The target was the Fe-S cluster assembly iron-binding protein IscA from Thioalkalivibrio.

Target sequence: MTSVSLSDAARDWLAGRSAEMTLRLSARHGCCGGQAGVPVAEPGAPRSKDGYARTQIEGIHVYVAEDMGPGPYRVGLEGFFRWRRLVVEGEMGQAQE

Starting antibody Fv, with its heavy (HC) and light (LC) chains each numbered sequentially: VH: EVKLVESGGGLVKPGGSLKLSCAASGFTFSDRWMSWVRQSPEKRLEWVAEVKQDGSETYYPDTVTGRFTISRDNAKNILYLEMSSLRSEDTAMYYCTRNTKGTGPRTAINYWGQGTLVTVSA VL: DILLTQSPASLSASVGETVTITCRASENIKVVLAWYQQKQGKSPQLLVYNANLFFEGVPSRFSGSGSDTQFSLKINTLQPEDFGTYYCQHYYKYPKTFGGGTKLEIK

The two are predicted to dock like this:
């Protein structure tokens, strides 16, 4: 089962907005020899739903890019006052298992 | 809207050949792996070919290896399946399919065409 | 090759009932399994990707579960449009194979 979890802070913050979240891979930015994308989470639905599948977690609609691995991914909320952002803990790019 | 339209099916004798075509629209064709899947008269589904975005890698099951060739023309947005040495067990509805986003075997199918019928009969 | 065994092969149910169909893999495929729905006279369509993720437009009455070798598709409160044949497929390694199908008919 694909594993995505939200911290209480992330869930509450998203619920006060659109109650939607996008989980995707960012373009490779590594300094290392790997060819992996970095997992990122963004509030809201993707601009195009093509290339995504969806699930619902604790009242939040989560769009997961088709090229994500099975997880686990843990989504939290960082920041201070007005500069809050979602952060993702989990394996980069494809799962190595 | 993603659209896949197959053509080229028909009646052929055992040992014969056919070339199927699939016209693709509604998405960036060169961004996706593409596949062919067939459905027998008994309604069994079988994956029979897939090809990488740029056409450089192709994959087949043992049932068709050496007899079927998948290819693509990214300038025309057309997927092909050349079939030779056809046998009665190749009789099926042949579907053009688009793979989910990703690479290699770890992709499923998110769009199917309407199919083109191939009948192999003496 | 990885064999997928679906059960039951056929099932009769009434509108409003809840049904569960299963797919068993001969090897561990983690979560790398999709479910397709094929209505009479139509092409198959993707319902579920990676065991429990849903494609756009799939109603919430569908739920997918399972991992490793045992997978299920549950349909709560069946609607008239849910009748048809359901197939599982793995894409863990080549060759990608399908289950034999489960035909869901109106009682």
């Amino acid at each position: 089962m694909t594993s995505v979890s939200l911290s209480d802070a992330a869930r509450d913050w998203l619920a006060g907005r659109s109650a939607e979240m996008t989980l995707r891979l960012s373009a490779r930015h590594g300094c290392c020899g790997g060819q992996a994308g970095v997992p990122v989470a963004e509030p809201g639905a993707p601009r195009s739903k093509d290339g995504y599948a969806r699930t619902q977690i604790e009242g939040i609609h989560v769009y997961v890019a088709e090229d994500m691995g099975p997880g686990p991914y843990r989504v939290g909320l960082e920041g201070f006052f007005r500069w809050r952002r979602l952060v993702v803990e989990g394996e980069m790019g494809q799962a190595q298992e | 809207e993603v659209k896949l339209v197959e053509s080229g099916g028909g009646l052929v004798k055992p040992g014969g050949s056919l070339k199927l075509s699939c016209a693709a629209s509604g998405f960036t064709f060169s961004d996706r792996w593409m596949s062919w899947v067939r459905q027998s008269p008994e309604k069994r589904l079988e994956w029979v070919a897939e090809v990488k975005q740029d056409g450089s890698e192709t994959y087949y099951p043992d049932t068709v290896t050496g007899r079927f060739t998948i290819s693509r023309d990214n300038a025309k947005n057309i997927l092909y399946l050349e079939m030779s040495s056809l046998r009665s067990e190749d009789t099926a509805m042949y579907y053009c399919t688009r793979n989910t986003k990703g690479t290699g075997p770890r992709t499923a199918i998110n769009y199917w065409g309407q199919g083109t019928l191939v009948t192999v009969s003496a | 090759d990885i064999l997928l065994t679906q059960s039951p092969a056929s099932l009769s149910a009434s509108v409003g009932e809840t049904v569960t169909i299963t797919c068993r893999a001969s090897e561990n495929i983690k979560v790398v399994l999709a479910w397709y729905q094929q209505k009479q006279g139509k092409s198959p369509q993707l319902l579920v990707y990676n065991a429990n993720l849903f494609f756009e437009g799939v109603p919430s009455r569908f739920s997918g579960s399972g991992s490793d070798t045992q997978f299920s598709l549950k349909i709560n409160t069946l609607q008239p449009e849910d009748f048809g044949t359901y197939y599982c497929q793995h894409y863990y390694k080549y060759p990608k194979t399908f289950g034999g199908g489960t035909k869901l008919e109106i009682k």

All structures and binding outcomes described here came from computation, and none was measured.

## Design 1: LC L53I

LC L53I likely made the binder far looser than the starting design, which served as the first reference. In CDR-L2, LC Leu53 had rested against target Thr2, Ala53, Thr55 and Val64, whereas the variant could not be placed reliably. Isoleucine is similarly hydrophobic but branches closer to the backbone, so the site probably depended on shape as well as oiliness.

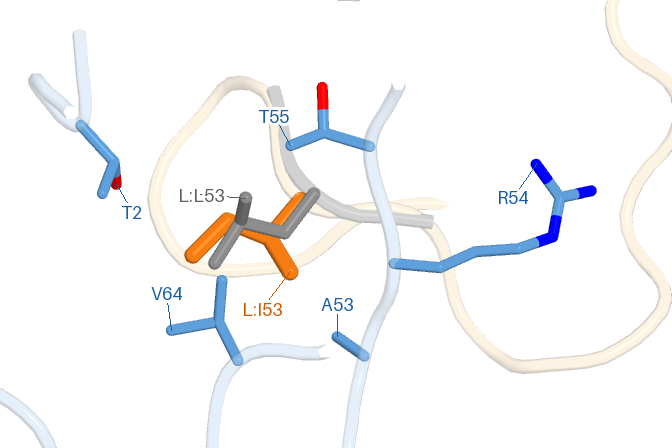
LC L53I laid onto the reference pose near target Thr2, Ala53, Thr55 and Val64, with the old side chain gray, the new one orange and target residues blue. These views use one predicted model apiece and draw its polar contacts as dashes; the discussion ignores those that don't recur across predictions.

## Design 2: HC R98K

Incorporating HC R98K was predicted to reduce affinity. HC Arg98, in CDR-H3, had formed a salt bridge with target Asp50, and the lysine variant had no dependable pose. Lysine keeps the charge, so the starting arrangement may have needed arginine's longer reach or its flat, hydrogen-bonding guanidinium group.

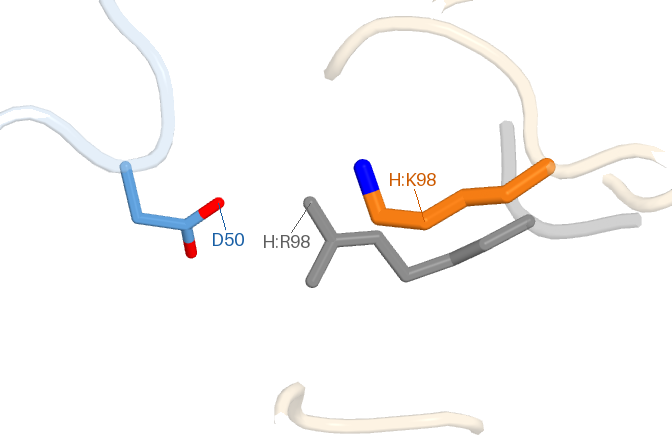
HC R98K beside target Asp50.

## Design 3: HC R106Y and LC K30R

The bottom line on HC R106Y with LC K30R was much poorer predicted binding. Neither HC Arg106 in CDR-H3 nor LC Lys30 in CDR-L1 had touched the target consistently, and the variant's placement was uncertain. The contacts did not explain the loss, and neither substitution could be singled out.

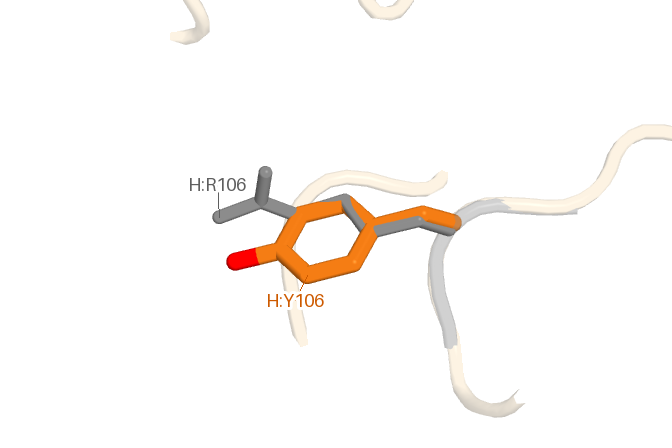
HC R106Y laid onto the reference pose, with no target residue near enough to draw.

## Design 4: HC R32K

Our calculations indicated that HC R32K disfavored complex formation. In CDR-H1, HC Arg32 had made salt bridges with target Asp50 and Glu66, but no convincing complex emerged with lysine. Its compact ammonium group was probably less able to span neighboring carboxylates.

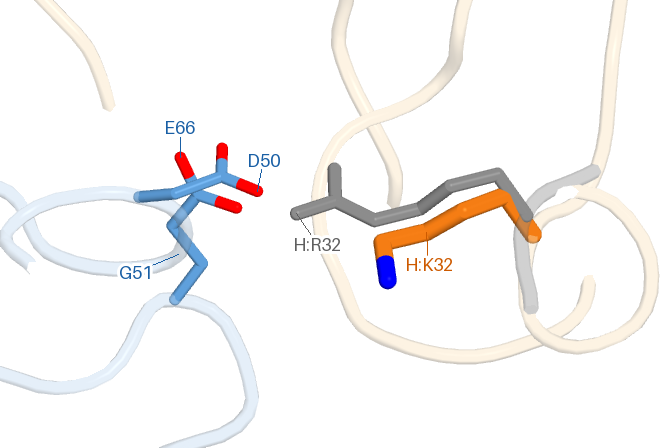
HC R32K with target Asp50, Gly51 and Glu66.

## Design 5: LC Y49H

Predicted binding strength for the LC Y49H variant seemed level with the reference, which was kept. The framework residue LC Tyr49 had leaned on target Glu66 and hydrogen-bonded to its backbone. Histidine preserved the packing without the bond, and LC Leu53 lost contact with target Ala53. A smaller aromatic ring apparently sufficed, suggesting that the hydrogen bond contributed little.

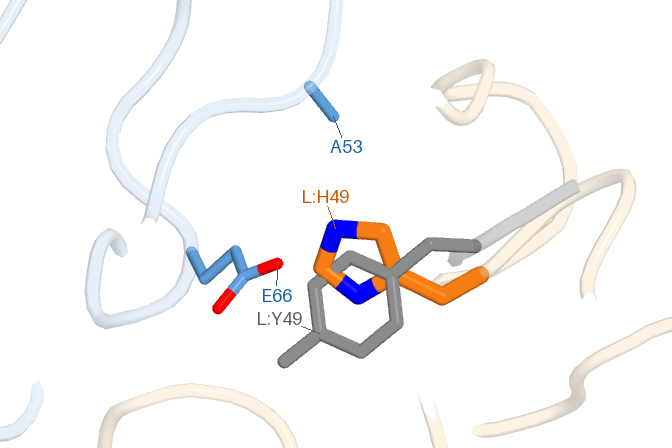
LC Y49H with target Ala53 and Glu66.

## Design 6: HC R32N/R98V and LC N52F

After HC R32N/R98V and LC N52F, the binder was expected to hold the target far more loosely than the reference did. The HC substitutions removed the charges that had paired with target Asp50 and Glu66. In CDR-L2, LC Asn52 had lain against target Met1 and hydrogen-bonded to the backbone of target Thr2. With no trustworthy pose, the loss of charge could not be separated from the arrival of a bulky ring.

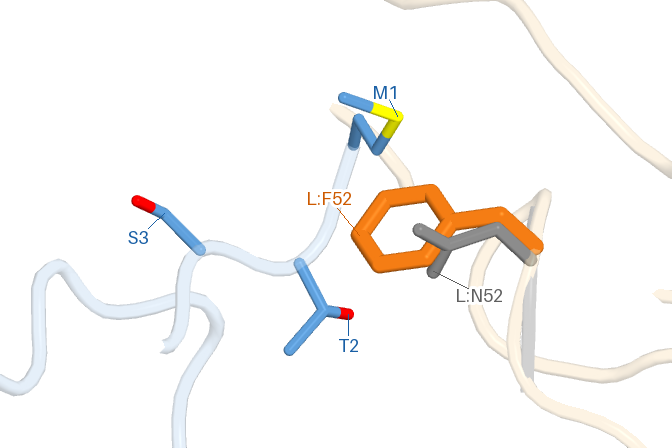
LC N52F laid onto the reference pose near target Met1, Thr2 and Ser3.

## Design 7: LC F55E

LC F55E gave a binder computed to be far looser than the reference. LC Phe55, in CDR-L2, had only grazed target Arg54 and Glu66, and the variant found no well-defined position. With so little packing to lose, the likelier problem was a new negative charge near target Glu66.

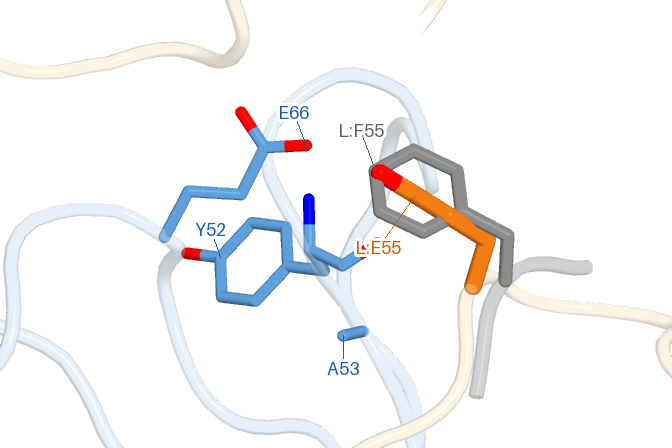
LC F55E laid onto the reference pose near target Tyr52, Ala53 and Glu66.

## Design 8: LC N50D

Introducing LC N50D was predicted to cut affinity sharply. LC Asn50, also in CDR-L2, had made only glancing contact with target Thr2 and Met68, and the variant's pose was unresolved. Aspartate has nearly the same shape as asparagine, which pointed to charge. A carboxylate may have been costly to shield from water, or repelled by the loop carrying target Glu66 and Asp67.

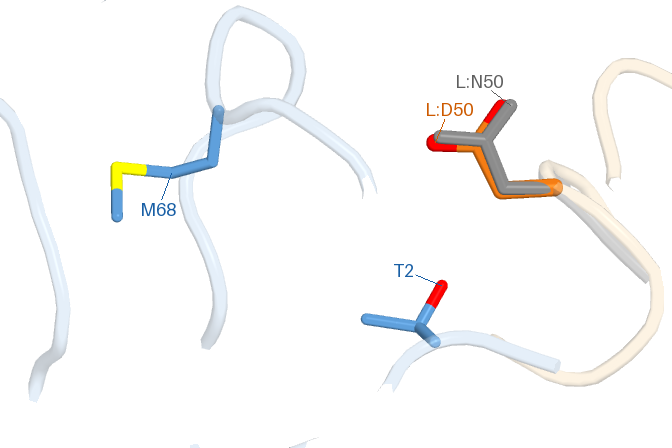
LC N50D laid onto the reference pose near target Thr2 and Met68.

## Design 9: LC L53Y/F54P/E56D

For LC L53Y/F54P/E56D, the computed verdict was much poorer binding. LC Leu53 had packed against the target's strands, LC Phe54 had shared a backbone-to-backbone hydrogen bond with target Arg54, and LC Glu56 had formed a salt bridge with target Lys49. The variant gave no reliable complex. Any of the substitutions could have contributed, since tyrosine is bulkier, proline lacks a backbone NH and aspartate has less reach.

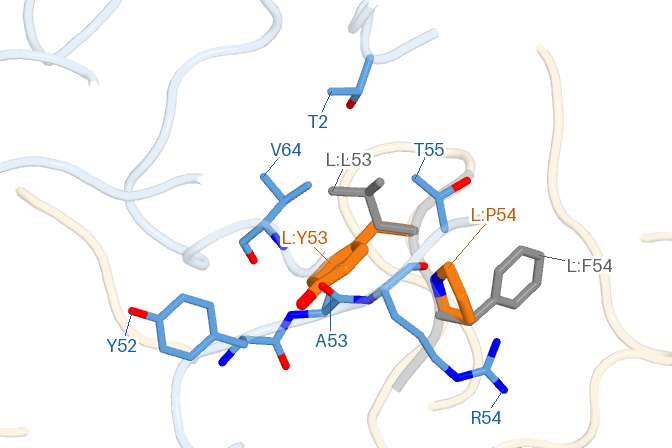
LC L53Y/F54P laid onto the reference pose near target Ala53, Arg54, Thr55 and Val64.

## Design 10: HC G102Y and LC F55Y

The calculations indicated that HC G102Y with LC F55Y favored complex formation, and this design became the reference. In CDR-H3, HC Gly102 had scarcely reached target Asp67, whereas tyrosine lay along target Asp67, Met68 and Gly69. LC Tyr55 settled against target Glu66, which phenylalanine had only brushed.

The pose also shifted. LC Val31 gained packing with target Thr2 and Ser3, and LC Val32 with target Pro70. HC Arg32 and Arg98 lost their salt bridges to target Asp50, and HC Thr100 left target Glu66. The new packing seemingly outweighed these losses, although this design alone could not divide the credit between the substitutions.

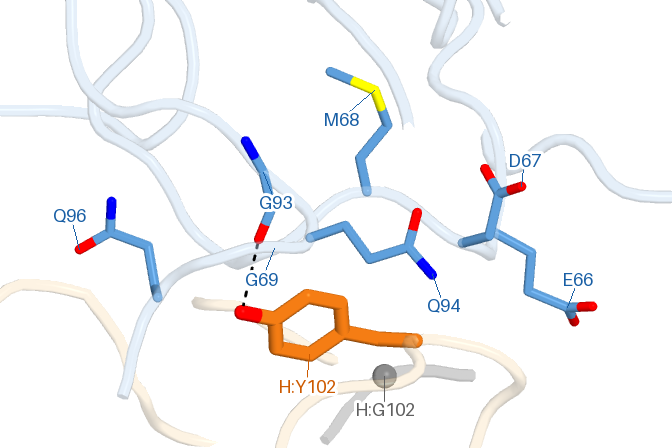
HC G102Y near target Asp67, Met68 and Gly69, with the old binder laid onto the new pose.

## Design 11: LC E56Q

Modelled binding strength for the LC E56Q variant was higher than for the reference, and the substitution was carried forward. In the shifted pose, LC Glu56 had hardly met target Lys49. Glutamine packed against that lysine and hydrogen-bonded to target Asp50. A neutral amide plausibly suited this mixed-charge patch because it can donate a hydrogen bond to a carboxylate that glutamate would repel.

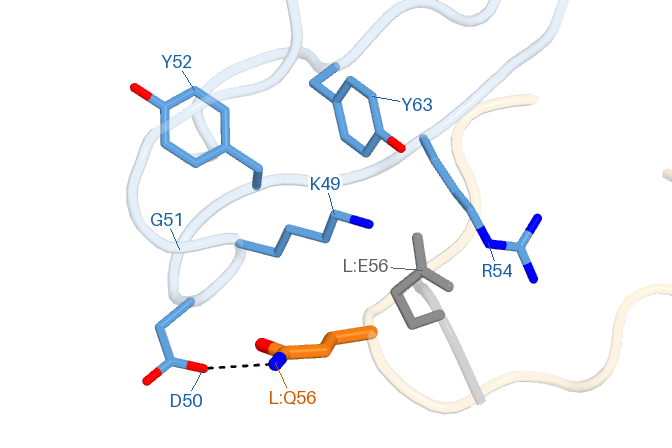
LC E56Q with target Lys49, Asp50, Tyr52 and Arg54.

## Design 12: HC K101P

After HC K101P, the binder was predicted to grip the target more tightly, making this design the reference. HC Lys101 in CDR-H3 had packed against target Asp67, while proline contacted target Glu66 as well. HC Arg106 gained packing with target Pro70 and LC Val31 with target Met1, though HC Tyr102 lost a hydrogen bond to the backbone of target Gly93. The lysine's original salt bridge to target Asp67 had already gone, so proline may have stiffened the loop in a useful shape at little cost.

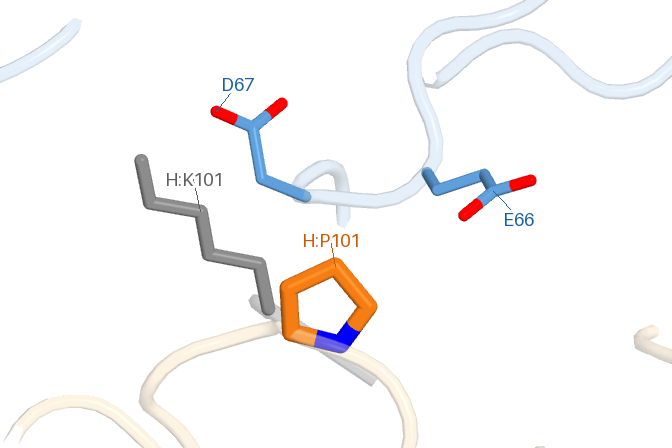
HC K101P with target Glu66 and Asp67.

## Design 13: LC Y55S

LC Y55S left predicted binding on par with the reference and was not adopted. Serine gave up the tyrosine's packing against target Glu66 and made no lasting contact of its own, while LC Gln56 regained packing with target Lys49. The ring therefore looked dispensable, supporting the idea that charge had been the trouble with LC F55E.

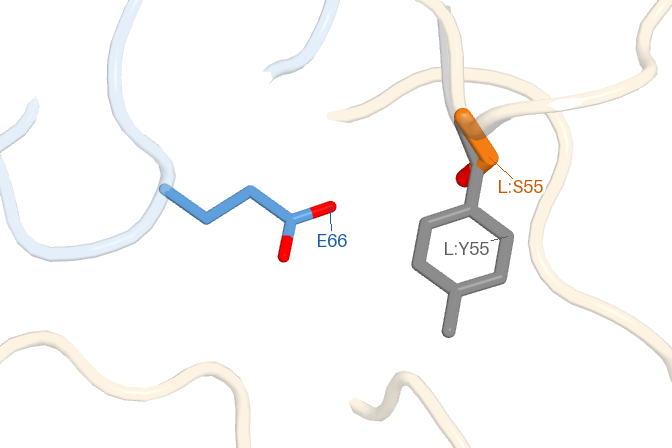
LC Y55S beside target Glu66.

## Design 14: HC T103R/P105R and LC Y55P

Incorporating HC T103R/P105R with LC Y55P was predicted to boost affinity, and all were carried into the new reference. Neither HC Thr103 nor HC Pro105 in CDR-H3 had engaged the target steadily, and HC Arg103 did not either. HC Arg105, however, hydrogen-bonded through its backbone to target Glu97, against which HC Arg106 now packed. LC Pro55 only skimmed target Ala53 and Glu66.

A reshaped CDR-H3, extra positive charge near an acidic surface or a stiffer CDR-L2 could each have helped. None of these substitutions was tested alone.

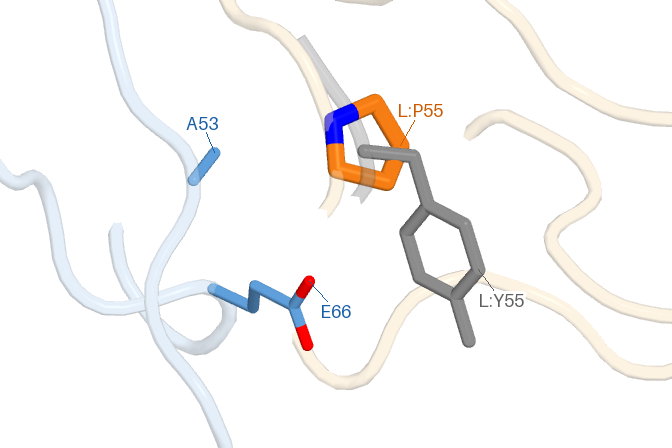
LC Y55P with target Ala53 and Glu66.

## Design 15: HC P101N/Y102L and LC F54P

The upshot of HC P101N/Y102L with LC F54P was far poorer predicted binding. HC Pro101 had contacted target Glu66 and Asp67, and HC Tyr102 had covered target Asp67, Met68, Gly69 and Glu97, hydrogen-bonding to the last. LC Phe54 had packed against target Arg54 and paired with its backbone. The variant could not be positioned with confidence, perhaps because both regions were disturbed at once. As in design 9, LC F54P was a suspect but had not been isolated.

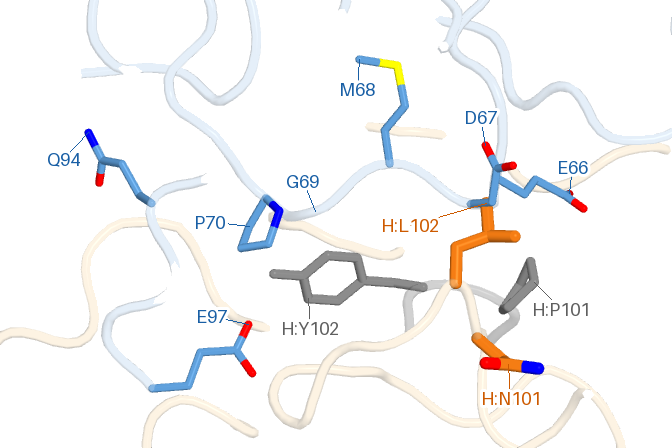
HC P101N/Y102L laid onto the reference pose near target Glu66, Asp67, Met68, Gly69 and Glu97.

## Design 16: HC Y102G

Our calculations indicated that HC Y102G disfavored the complex, so tyrosine was retained. Restoring glycine left only a faint touch on target Asp67 in place of the ring's broad packing and its hydrogen bond to target Glu97. Target Pro70 lost contact with HC Arg106 and gained it with LC Val31. This reversion isolated HC Tyr102 as a contributor, probably through the surface it covered.

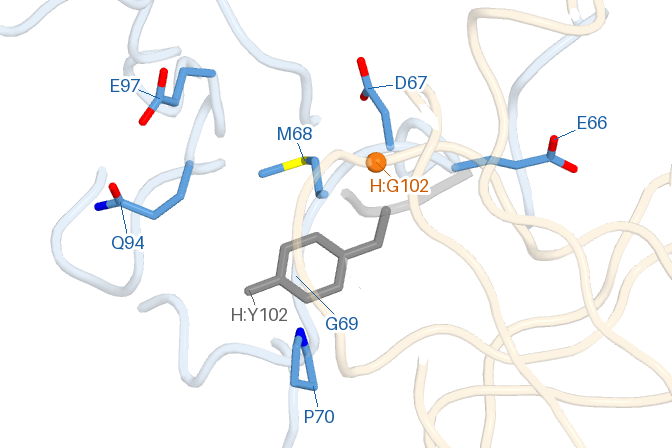
HC Y102G with target Asp67, Met68, Gly69, Pro70 and Glu97.

## Design 17: HC Y102H and LC Y49R/Q56Y

Computed binding strength for HC Y102H with LC Y49R/Q56Y was far lower than for the reference, which stayed in place. HC His102 kept contact with target Met68 and Gly69 and added Ala95, but lost target Asp67 and Glu97. LC Arg49 traded packing against target Ala53 for Glu66, and hydrogen-bonded to the backbones of target Ala65 and Met68. LC Tyr56 lay against target Lys49 and Asp50, without the glutamine's hydrogen bond to the backbone of target Tyr52. The new contacts apparently failed to repay the lost ones, though no single substitution could be blamed.

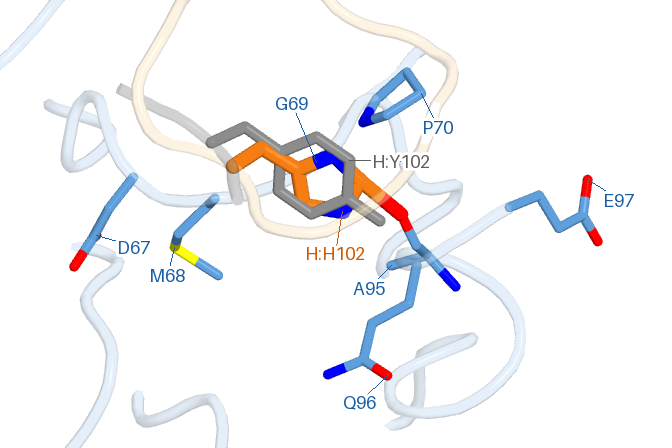
HC Y102H with target Asp67, Met68, Gly69, Ala95 and Glu97.

## The final design and what the predictions favored

Design 14 was the best overall and was predicted to bind far better than the start. It carried HC K101P/G102Y/T103R/P105R and LC F55P/E56Q.

Final sequence: VH: EVKLVESGGGLVKPGGSLKLSCAASGFTFSDRWMSWVRQSPEKRLEWVAEVKQDGSETYYPDTVTGRFTISRDNAKNILYLEMSSLRSEDTAMYYCTRNTPYRGRRTAINYWGQGTLVTVSA VL: DILLTQSPASLSASVGETVTITCRASENIKVVLAWYQQKQGKSPQLLVYNANLFPQGVPSRFSGSGSDTQFSLKINTLQPEDFGTYYCQHYYKYPKTFGGGTKLEIK

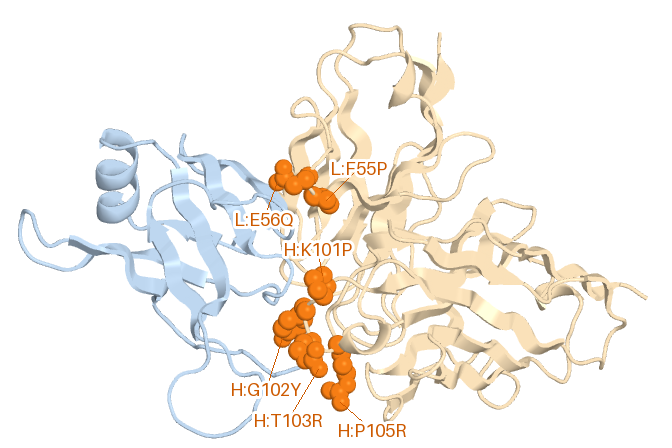
The whole final complex, with the target pale blue, the binder pale orange and side chains that differ from the start as orange spheres.

In CDR-H3, the predictions favored close packing along the target loop from Glu66 to Pro70. The best-supported choices were a rigid proline at HC 101 and a large, hydrogen-bonding tyrosine at HC 102. HC Arg105 and Arg106 added backbone hydrogen bonds to target Glu97, although the need for arginine itself was not established.

In CDR-L2, they favored leucine at LC 53 against target Thr55 and Val64, LC Phe54 with its backbone paired to target Arg54, and a neutral amide at LC 56 beside target Lys49 and Tyr52. LC 55 accepted varied uncharged residues. Around this core, LC Lys30, Val31 and Ser67 met the target's N-terminus, LC Val32 and Asn50 met target Pro70, and LC Tyr49 met target Ala53. The backbones of LC Asn52 and Val58 hydrogen-bonded to target Thr55 and Arg54, respectively.

The predictions argued against acidic side chains at LC 50 or 55, isoleucine at LC 53, glycine at HC 102 and, less conclusively, proline at LC 54. In the starting pose, lysine was also a poor stand-in for HC Arg32 or Arg98, although the final interface had no salt bridges. Overall, they favored a binder with snug packing, intact backbone hydrogen bonds and no added negative charge facing the target's acidic loops.